The target is a DUF3870 domain-containing protein from Pseudonocardiaceae.

Target sequence: MDARKHMIVVGYAKVPAQSTTHATREFFSISLLVEPPDSRVLAVDSTAATAMAREWLSSLLVGADLTADDAPYLAAVDRNYVGTAAGSIKQAIRDAWRRFPAG

Starting minibinder: SQAELERRFYRVEQRFAFLKMRGSRDRAAYEQVYRELTAVAEDAEREGVTDEQFLDNLEMAIAFAREQLNQ

A model of the two together, with the target as the first chain:
């Protein structure tokens, strides 16, 4: 990674409250690496709890075009991610797409 | 102005994300990120910023920076 050539887009979400897991993990984030003027995601990092979930998110989002609709990725989360974090993952994806400077 | 605060937040956020993605262990760099993010929050409060999405994203970034320093 070269900070002079790369941009990182960060999307955030709140994690739904659960009585046993809420104490120290209230938030979720994804970080999407791009090399402008190209808008395609080159790499993904996230605060997902397990390495498997982090790799799944990377495989989903690498190659995604941030100037295109996020709907296919939201749908893939709904189809293929079974777990309580699915809502937070979708929220963070929407936030990153919204924050990406489209101009 | 809020626009200036957003540019400051974005710059610090970029640096924080870059440090994390390359696996940096430079504690002083993370401490600087935390100080700069909290300074943006203090200035946002002083200027009376009310944009909830901006304030929420800033709060979450600060929490992640704090978590990084507690490792």

Every structure and outcome here comes from computation, and none from a laboratory measurement.

We begin with p.Gln53Phe and p.Glu59Asp, and the predicted effect on binding is a large loss. Both sit in the binder's third helix, where Gln53 lies against the target's Arg98 and Glu59 grazes its Phe27. The variant cannot be placed reliably on the target, so we have no new contacts to inspect and cannot say which mutation is responsible.

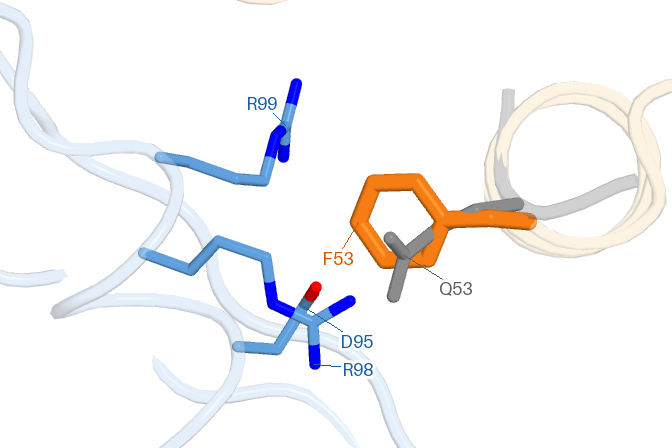
The site of p.Gln53Phe near the target's Asp95, Arg98 and Arg99, with the old side chain gray, the new one orange and target residues blue. Only one of the repeated predictions is pictured each time, with dashes for its possible hydrogen bonds; some don't hold up in repeat predictions, and the text doesn't count them.

When p.Phe9Met is introduced into the current lead, still our starting design, modelled binding weakens. Phe9, in the first helix, only brushes the target's Tyr12 and Arg99, and methionine keeps just the Arg99 contact. Elsewhere, the binder's Glu13, Met21 and Ala61 lose touch with the target's Val10, Asp45 and Tyr12, respectively. The ring may help position the binder despite making little contact itself.

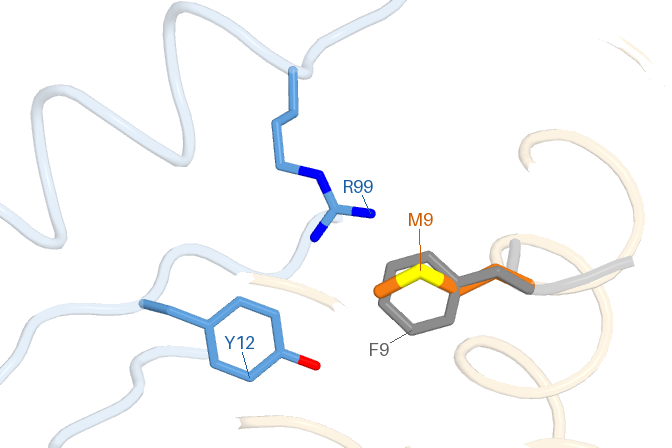
A close-up of p.Phe9Met with the target's Tyr12 and Arg99.

For p.Glu13Ile with p.Glu59Tyr, the computation gives much weaker binding. The binder's Glu13 rests against Val10 and Tyr12 on a target strand, hydrogen-bonds to Tyr12 and forms a salt bridge with Arg99. Isoleucine can supply neither polar interaction. That is a plausible cause, but position 59 changes too, and no dependable complex emerges.

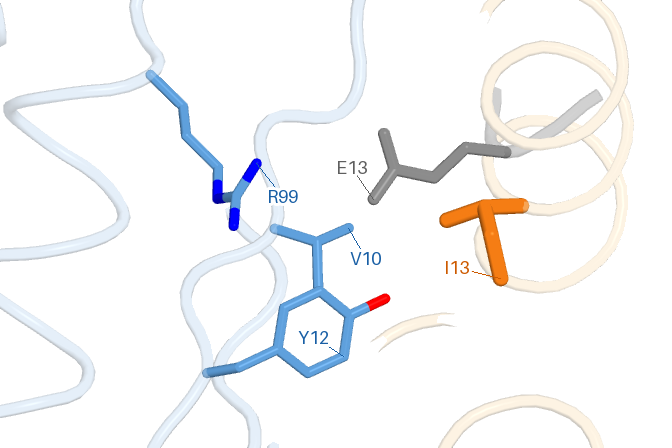
The mutation p.Glu13Ile beside the target's Val10, Tyr12 and Arg99.

Compared with the current lead, p.Arg22Glu plus p.Phe64Met is predicted to reduce affinity. Binder position 22 skims the target's Met1 with either side chain. Phe64, in the third helix, spreads across the target's Tyr12, Phe27, Phe28, Ser29 and Thr47, and methionine no longer reaches Thr47. A flexible chain may cover this aromatic patch less well than a flat ring, though the charge reversal could also contribute.

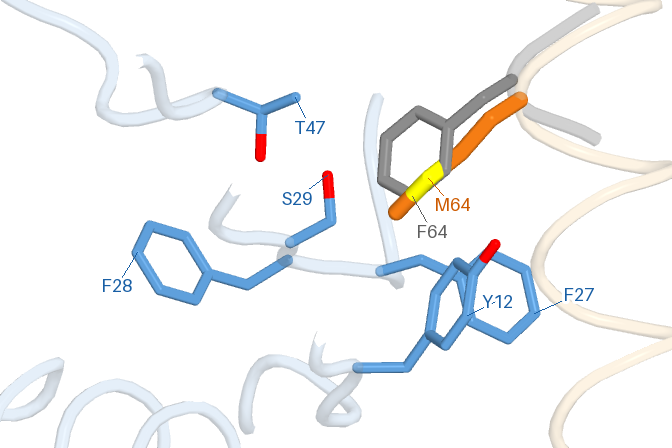
A view of p.Phe64Met among the target's Tyr12, Phe27, Phe28, Ser29 and Thr47.

The prediction for p.Asn57Gln with p.Met60Pro is a large loss. The binder's Asn57 touches the target's Tyr12 and hydrogen-bonds to Asp95, while its Met60 lies over Tyr12, Ala13 and Phe27. The variant finds no convincing placement. Proline lacks a backbone amide hydrogen and may distort the third helix, so this step says little about glutamine.

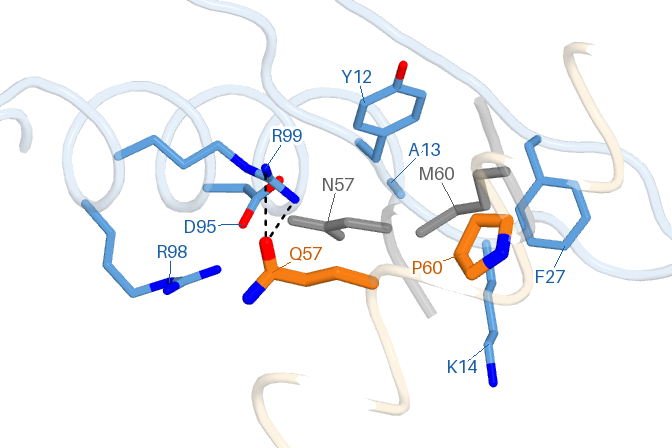
The mutations p.Met60Pro and p.Asn57Gln, with target residues including Tyr12, Phe27 and Asp95.

When we introduce p.Tyr10Trp, predicted binding improves. Tyr10, in the binder's first helix, makes only glancing contact with the target's Met7 and Ile8. Tryptophan settles against Met7, Val9 and Pro101, suggesting that its larger ring reaches nonpolar surface that tyrosine leaves unused. This variant becomes the current lead.

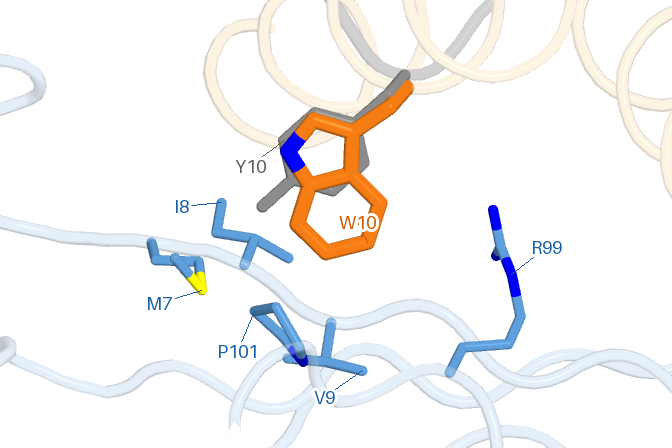
A close-up of p.Tyr10Trp with the target's Met7, Ile8, Val9, Arg99 and Pro101.

Computed binding for p.Gln14Ser with p.Glu67His is much weaker. The binder's Gln14 both hydrogen-bonds to the backbone of the target's Ile8 and nestles against that residue. The shorter serine keeps the bond but gives up the packing. Binder position 67 has no persistent contact before or after, so the contacts leave its share of this large drop unexplained.

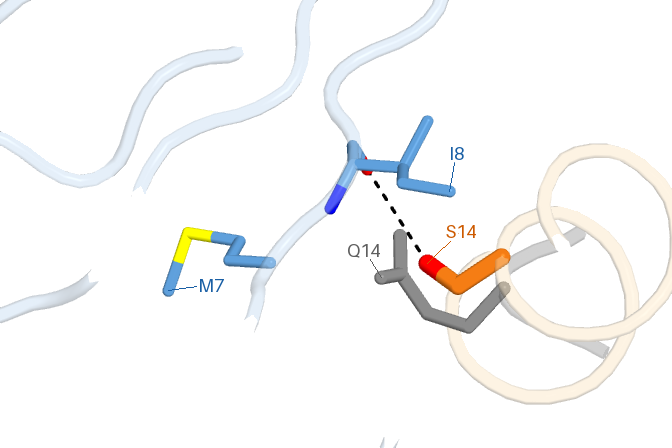
The mutation p.Gln14Ser next to the target's Met7 and Ile8.

Pairing p.Gln14Ser with p.Arg22Leu is predicted to reduce affinity relative to the current lead. Serine again keeps only the backbone bond, and leucine loses arginine's faint contact with the target's Met1. The binder's Trp10 gains a hydrogen bond to the Ile8 backbone, but its Met21 comes away from Met1 and Ile8. Both serine variants suggest that glutamine's length matters, although neither tests it alone.

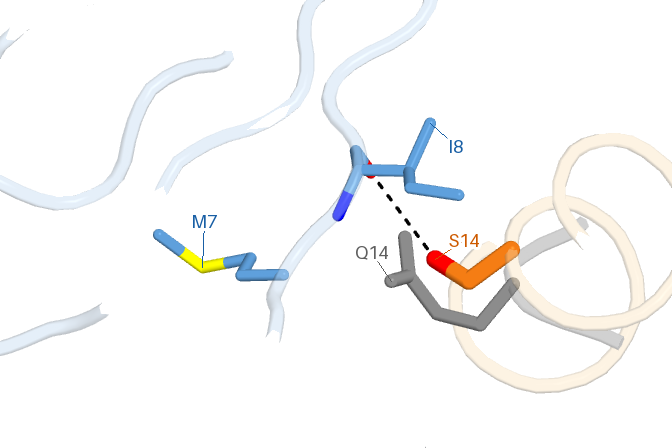
The target's Met7 and Ile8 alongside the binder's p.Gln14Ser.

For p.Phe64Leu on its own, the model points to a loss of binding. Leucine retains the target's Tyr12 and Phe27 but drops Phe28, Ser29 and Thr47, and new packing between the binder's Phe9 and Tyr12 does not compensate. Taken with the methionine variant, this suggests that the patch wants a broad ring, and that being hydrophobic is not enough.

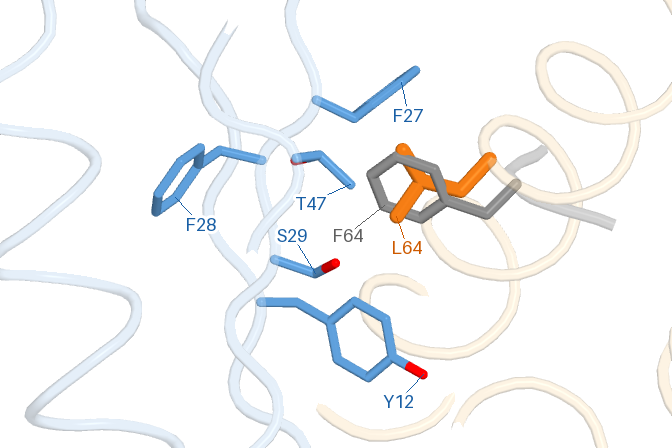
A view of p.Phe64Leu with the target's Tyr12, Phe27, Phe28, Ser29 and Thr47.

When p.Glu13Ala and p.Glu59Arg go into the current lead, modelled binding is greatly weakened. Alanine cannot reproduce Glu13's hydrogen bond to the target's Tyr12 or its salt bridge to Arg99, and arginine reverses a charge near the target's Phe27. The binder's placement becomes uncertain, and once more the effects of positions 13 and 59 are entangled.

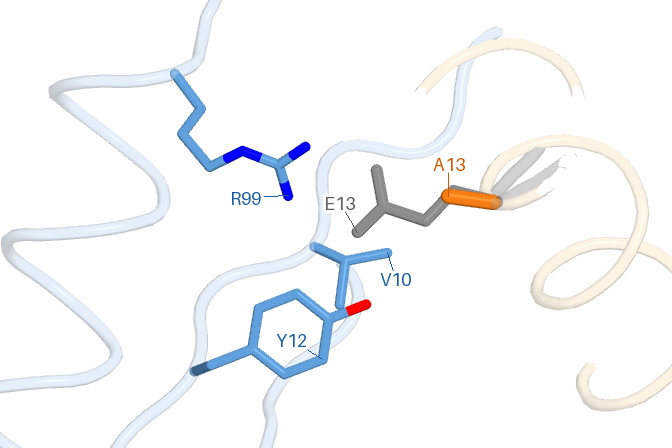
The p.Glu13Ala variant laid onto the earlier design's pose, with the target's Val10, Tyr12 and Arg99.

The computation for p.Arg22Lys with p.Asn57Tyr gives tighter binding. Lysine grazes the target's Met1 just as arginine does. Tyr57 keeps asparagine's contact with Tyr12 and hydrogen bond to Asp95, while adding packing against Asp95 and Arg99 and a hydrogen bond to Arg98. A ring tipped with a hydroxyl seems well suited to this charged target helix, though it is not tested alone.

The surroundings shift too. The binder's Met21 gains the target's Ser31 and Leu33, and Glu59 closes on Phe27, while its Trp10, Gln53 and Met60 let go of Pro101, Arg98 and Ala13, respectively. We carry both mutations forward.

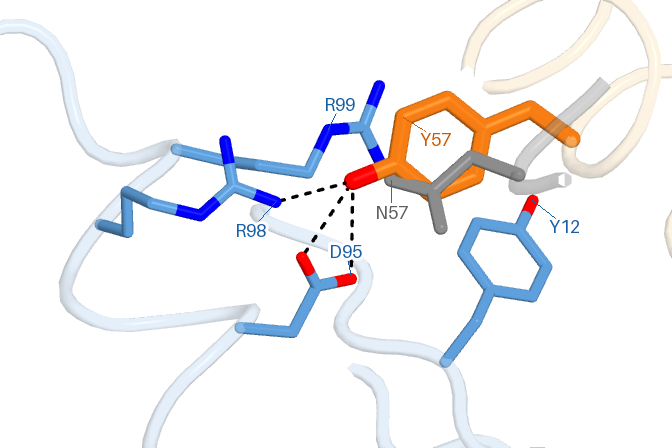
The mutation p.Asn57Tyr among the target's Tyr12, Asp95, Arg98 and Arg99.

Against this new lead, p.Tyr57Leu with p.Met60Leu is predicted to reduce affinity sharply. Leucine at 57 cannot hydrogen-bond to the target's Asp95 or Arg98, and at 60 a branched chain may fit Tyr12 and Phe27 less easily than methionine. With no trustworthy complex to examine, either explanation remains open.

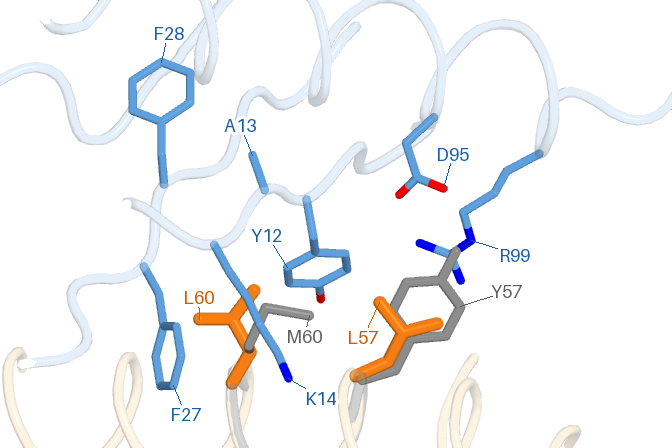
The p.Tyr57Leu and p.Met60Leu variant laid onto the earlier design's pose, with target residues including Tyr12, Phe27, Asp95 and Arg99.

The prediction for p.Trp10Glu with p.Ala17Phe is a gain. In the first helix, Ala17 reaches only the target's Ile8, whereas phenylalanine spans Ile8, Val10 and Tyr12, probably filling space over that hydrophobic strand. Binder position 10 trades packing against the target's Met7 for a light touch on Arg99, whose charge complements glutamate. We cannot divide the credit, but the earlier tryptophan proves dispensable in this combination. Both mutations enter the current lead.

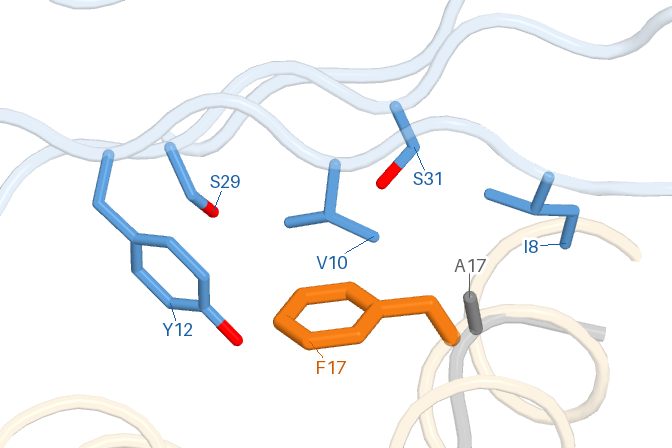
A close-up of p.Ala17Phe with the target's Ile8, Val10, Tyr12, Ser29 and Ser31.

When p.Met21Tyr and p.Glu59Tyr are introduced, predicted binding falls steeply. The binder's Met21 touches the target's Met1, Ser31, Leu33 and Asp45. Tyrosine keeps only Leu33 and picks up Ala43, so a rigid ring may follow this surface less well. Meanwhile, tyrosine at 59 loses glutamate's contact with the target's Phe27. Both larger side chains give up contacts, and either could drive the result.

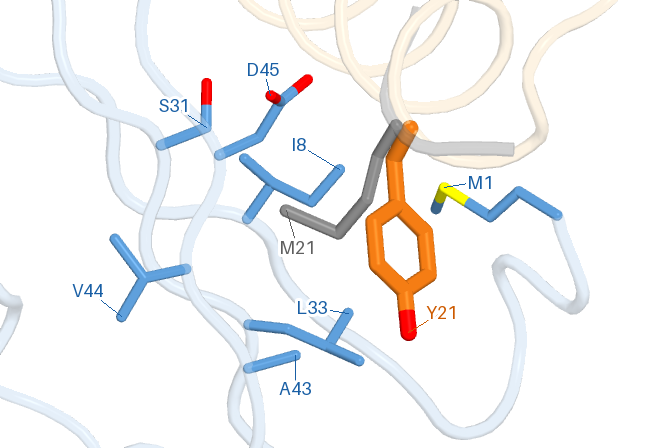
The mutation p.Met21Tyr with target residues including Met1, Ser31, Leu33, Ala43 and Asp45.

Computed binding for p.Phe18Trp with p.Ala61Pro is far weaker. The binder's Phe18 lies against Met1, Asp2 and Ala3 in the target's N-terminal loop, as well as Ile8, while Ala61 just brushes Tyr12. The model cannot settle on a bound arrangement. Tryptophan might crowd the loop, but proline within the third helix could be enough by itself.

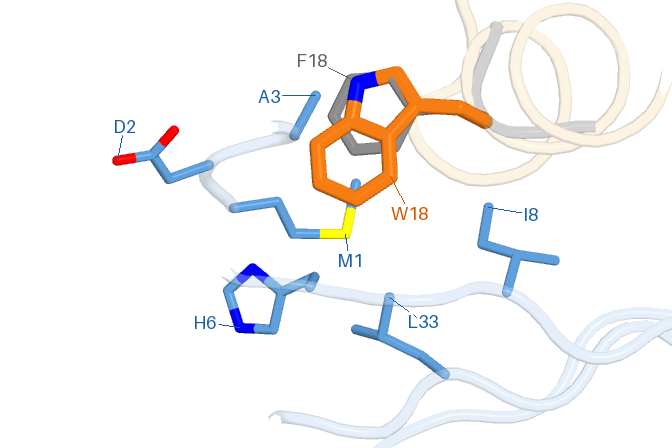
A view of p.Phe18Trp with target residues including Met1, Asp2, Ala3 and Ile8.

Relative to the current lead, p.Phe9Leu with p.Glu13Lys is expected to cut affinity severely. Lysine puts a positive charge where glutamate pairs with the target's Arg99, which invites repulsion. Leucine removes the ring near the target's Tyr12 whose replacement by methionine was already unfavorable. Both may contribute, and no reliable structure emerges to distinguish them.

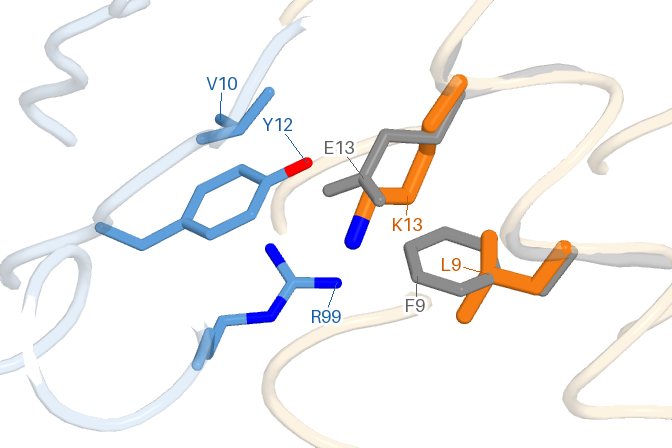
The p.Glu13Lys and p.Phe9Leu variant laid onto the earlier design's pose, with the target's Val10, Tyr12 and Arg99.

For p.Glu13Val with p.Phe18Tyr, the predicted outcome is a large loss. Valine cannot make Glu13's polar links to the target's Tyr12 and Arg99, and tyrosine adds a hydroxyl to the ring beside the target's N-terminal loop. Again the binder has no credible placement. Every replacement of Glu13 has ended this way, which implicates the glutamate, although each comes with a second mutation.

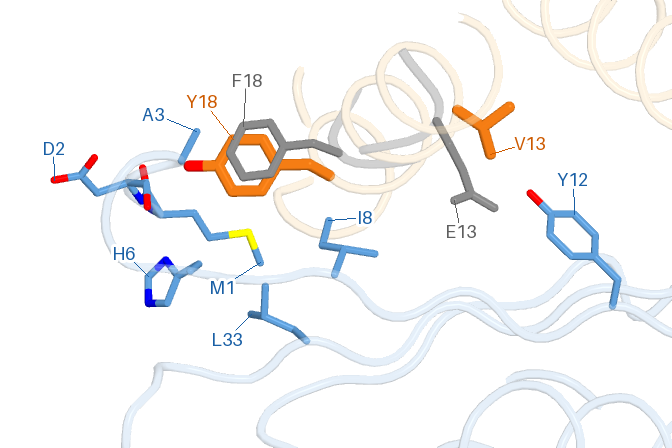
The mutations p.Phe18Tyr and p.Glu13Val, with target residues including Met1, Ala3, Ile8 and Tyr12.

When we introduce p.Gln14Phe with p.Lys20Arg, modelled binding weakens. Phenylalanine contacts the target's Ala3, Met7 and Ile8 but cannot make glutamine's backbone hydrogen bond. Arginine turns lysine's marginal contact with the target's Asp45 into a salt bridge, and the binder's Phe17 shifts from Ile8 to Ser31. Added contacts do not ensure a gain. Considered with the serine variants, this suggests that position 14 needs both hydrogen bonding and packing.

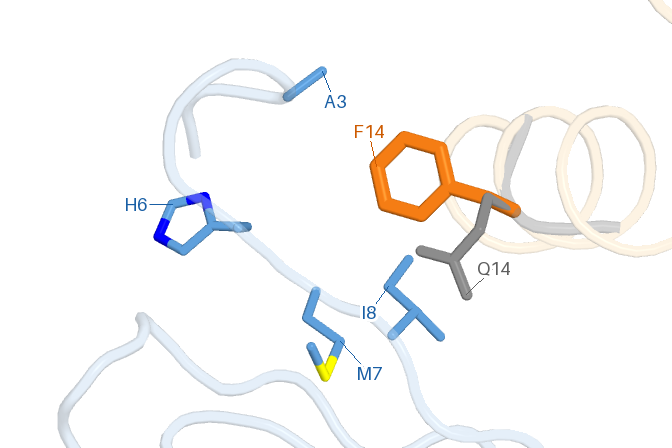
A close-up of p.Gln14Phe with the target's Ala3, His6, Met7 and Ile8.

The best design overall therefore carries p.Tyr10Glu, p.Ala17Phe, p.Arg22Lys and p.Asn57Tyr. It is predicted to bind far better than the starting design, and its interface is modelled with confidence.

Final sequence: SQAELERRFERVEQRFFFLKMKGSRDRAAYEQVYRELTAVAEDAEREGVTDEQFLDYLEMAIAFAREQLNQ

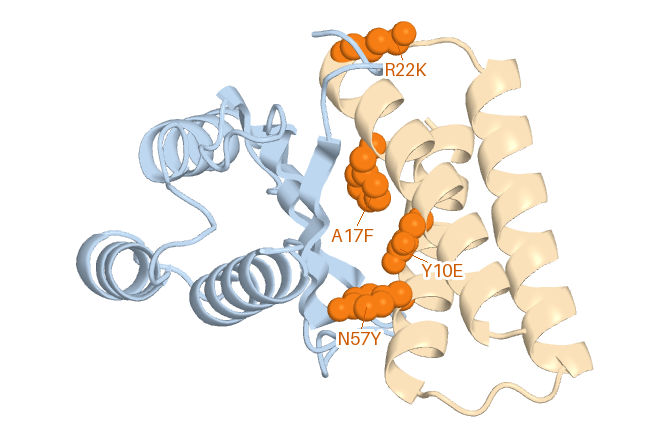
The whole final complex, with the target pale blue, the binder pale orange and side chains that differ from the start as orange spheres.

So what does this target want? The predictions favor hydrophobic cover over its strands, with Tyr12 approached from both the binder's first and third helices. On the first helix, they favor Phe17 across the target's Ile8, Val10 and Tyr12, Phe18 against its N-terminal loop, and a flexible Met21 near Ser31 and Leu33. Glu13 supplies an acid for the target's Tyr12 and Arg99, and Gln14 a hydrogen-bonding side chain long enough to lie against Ile8.

On the third helix, they favor Tyr57, whose ring and hydroxyl engage the target's Asp95, Arg98 and Arg99, and a broad aromatic Phe64 over the patch around Phe27. The binder's Glu59, Met60 and Ala63 also meet Phe27, and its unchanged Asp56 forms a salt bridge with the target's Lys14.

The predictions argue most directly against swapping Phe64 for leucine or Phe9 for methionine. From paired mutations, and so less certainly, they also discourage prolines in the third helix and replacements of Glu13, Gln14 or Glu59. Binder position 10 appears more accommodating, with tryptophan and glutamate each featuring in a design predicted to bind better.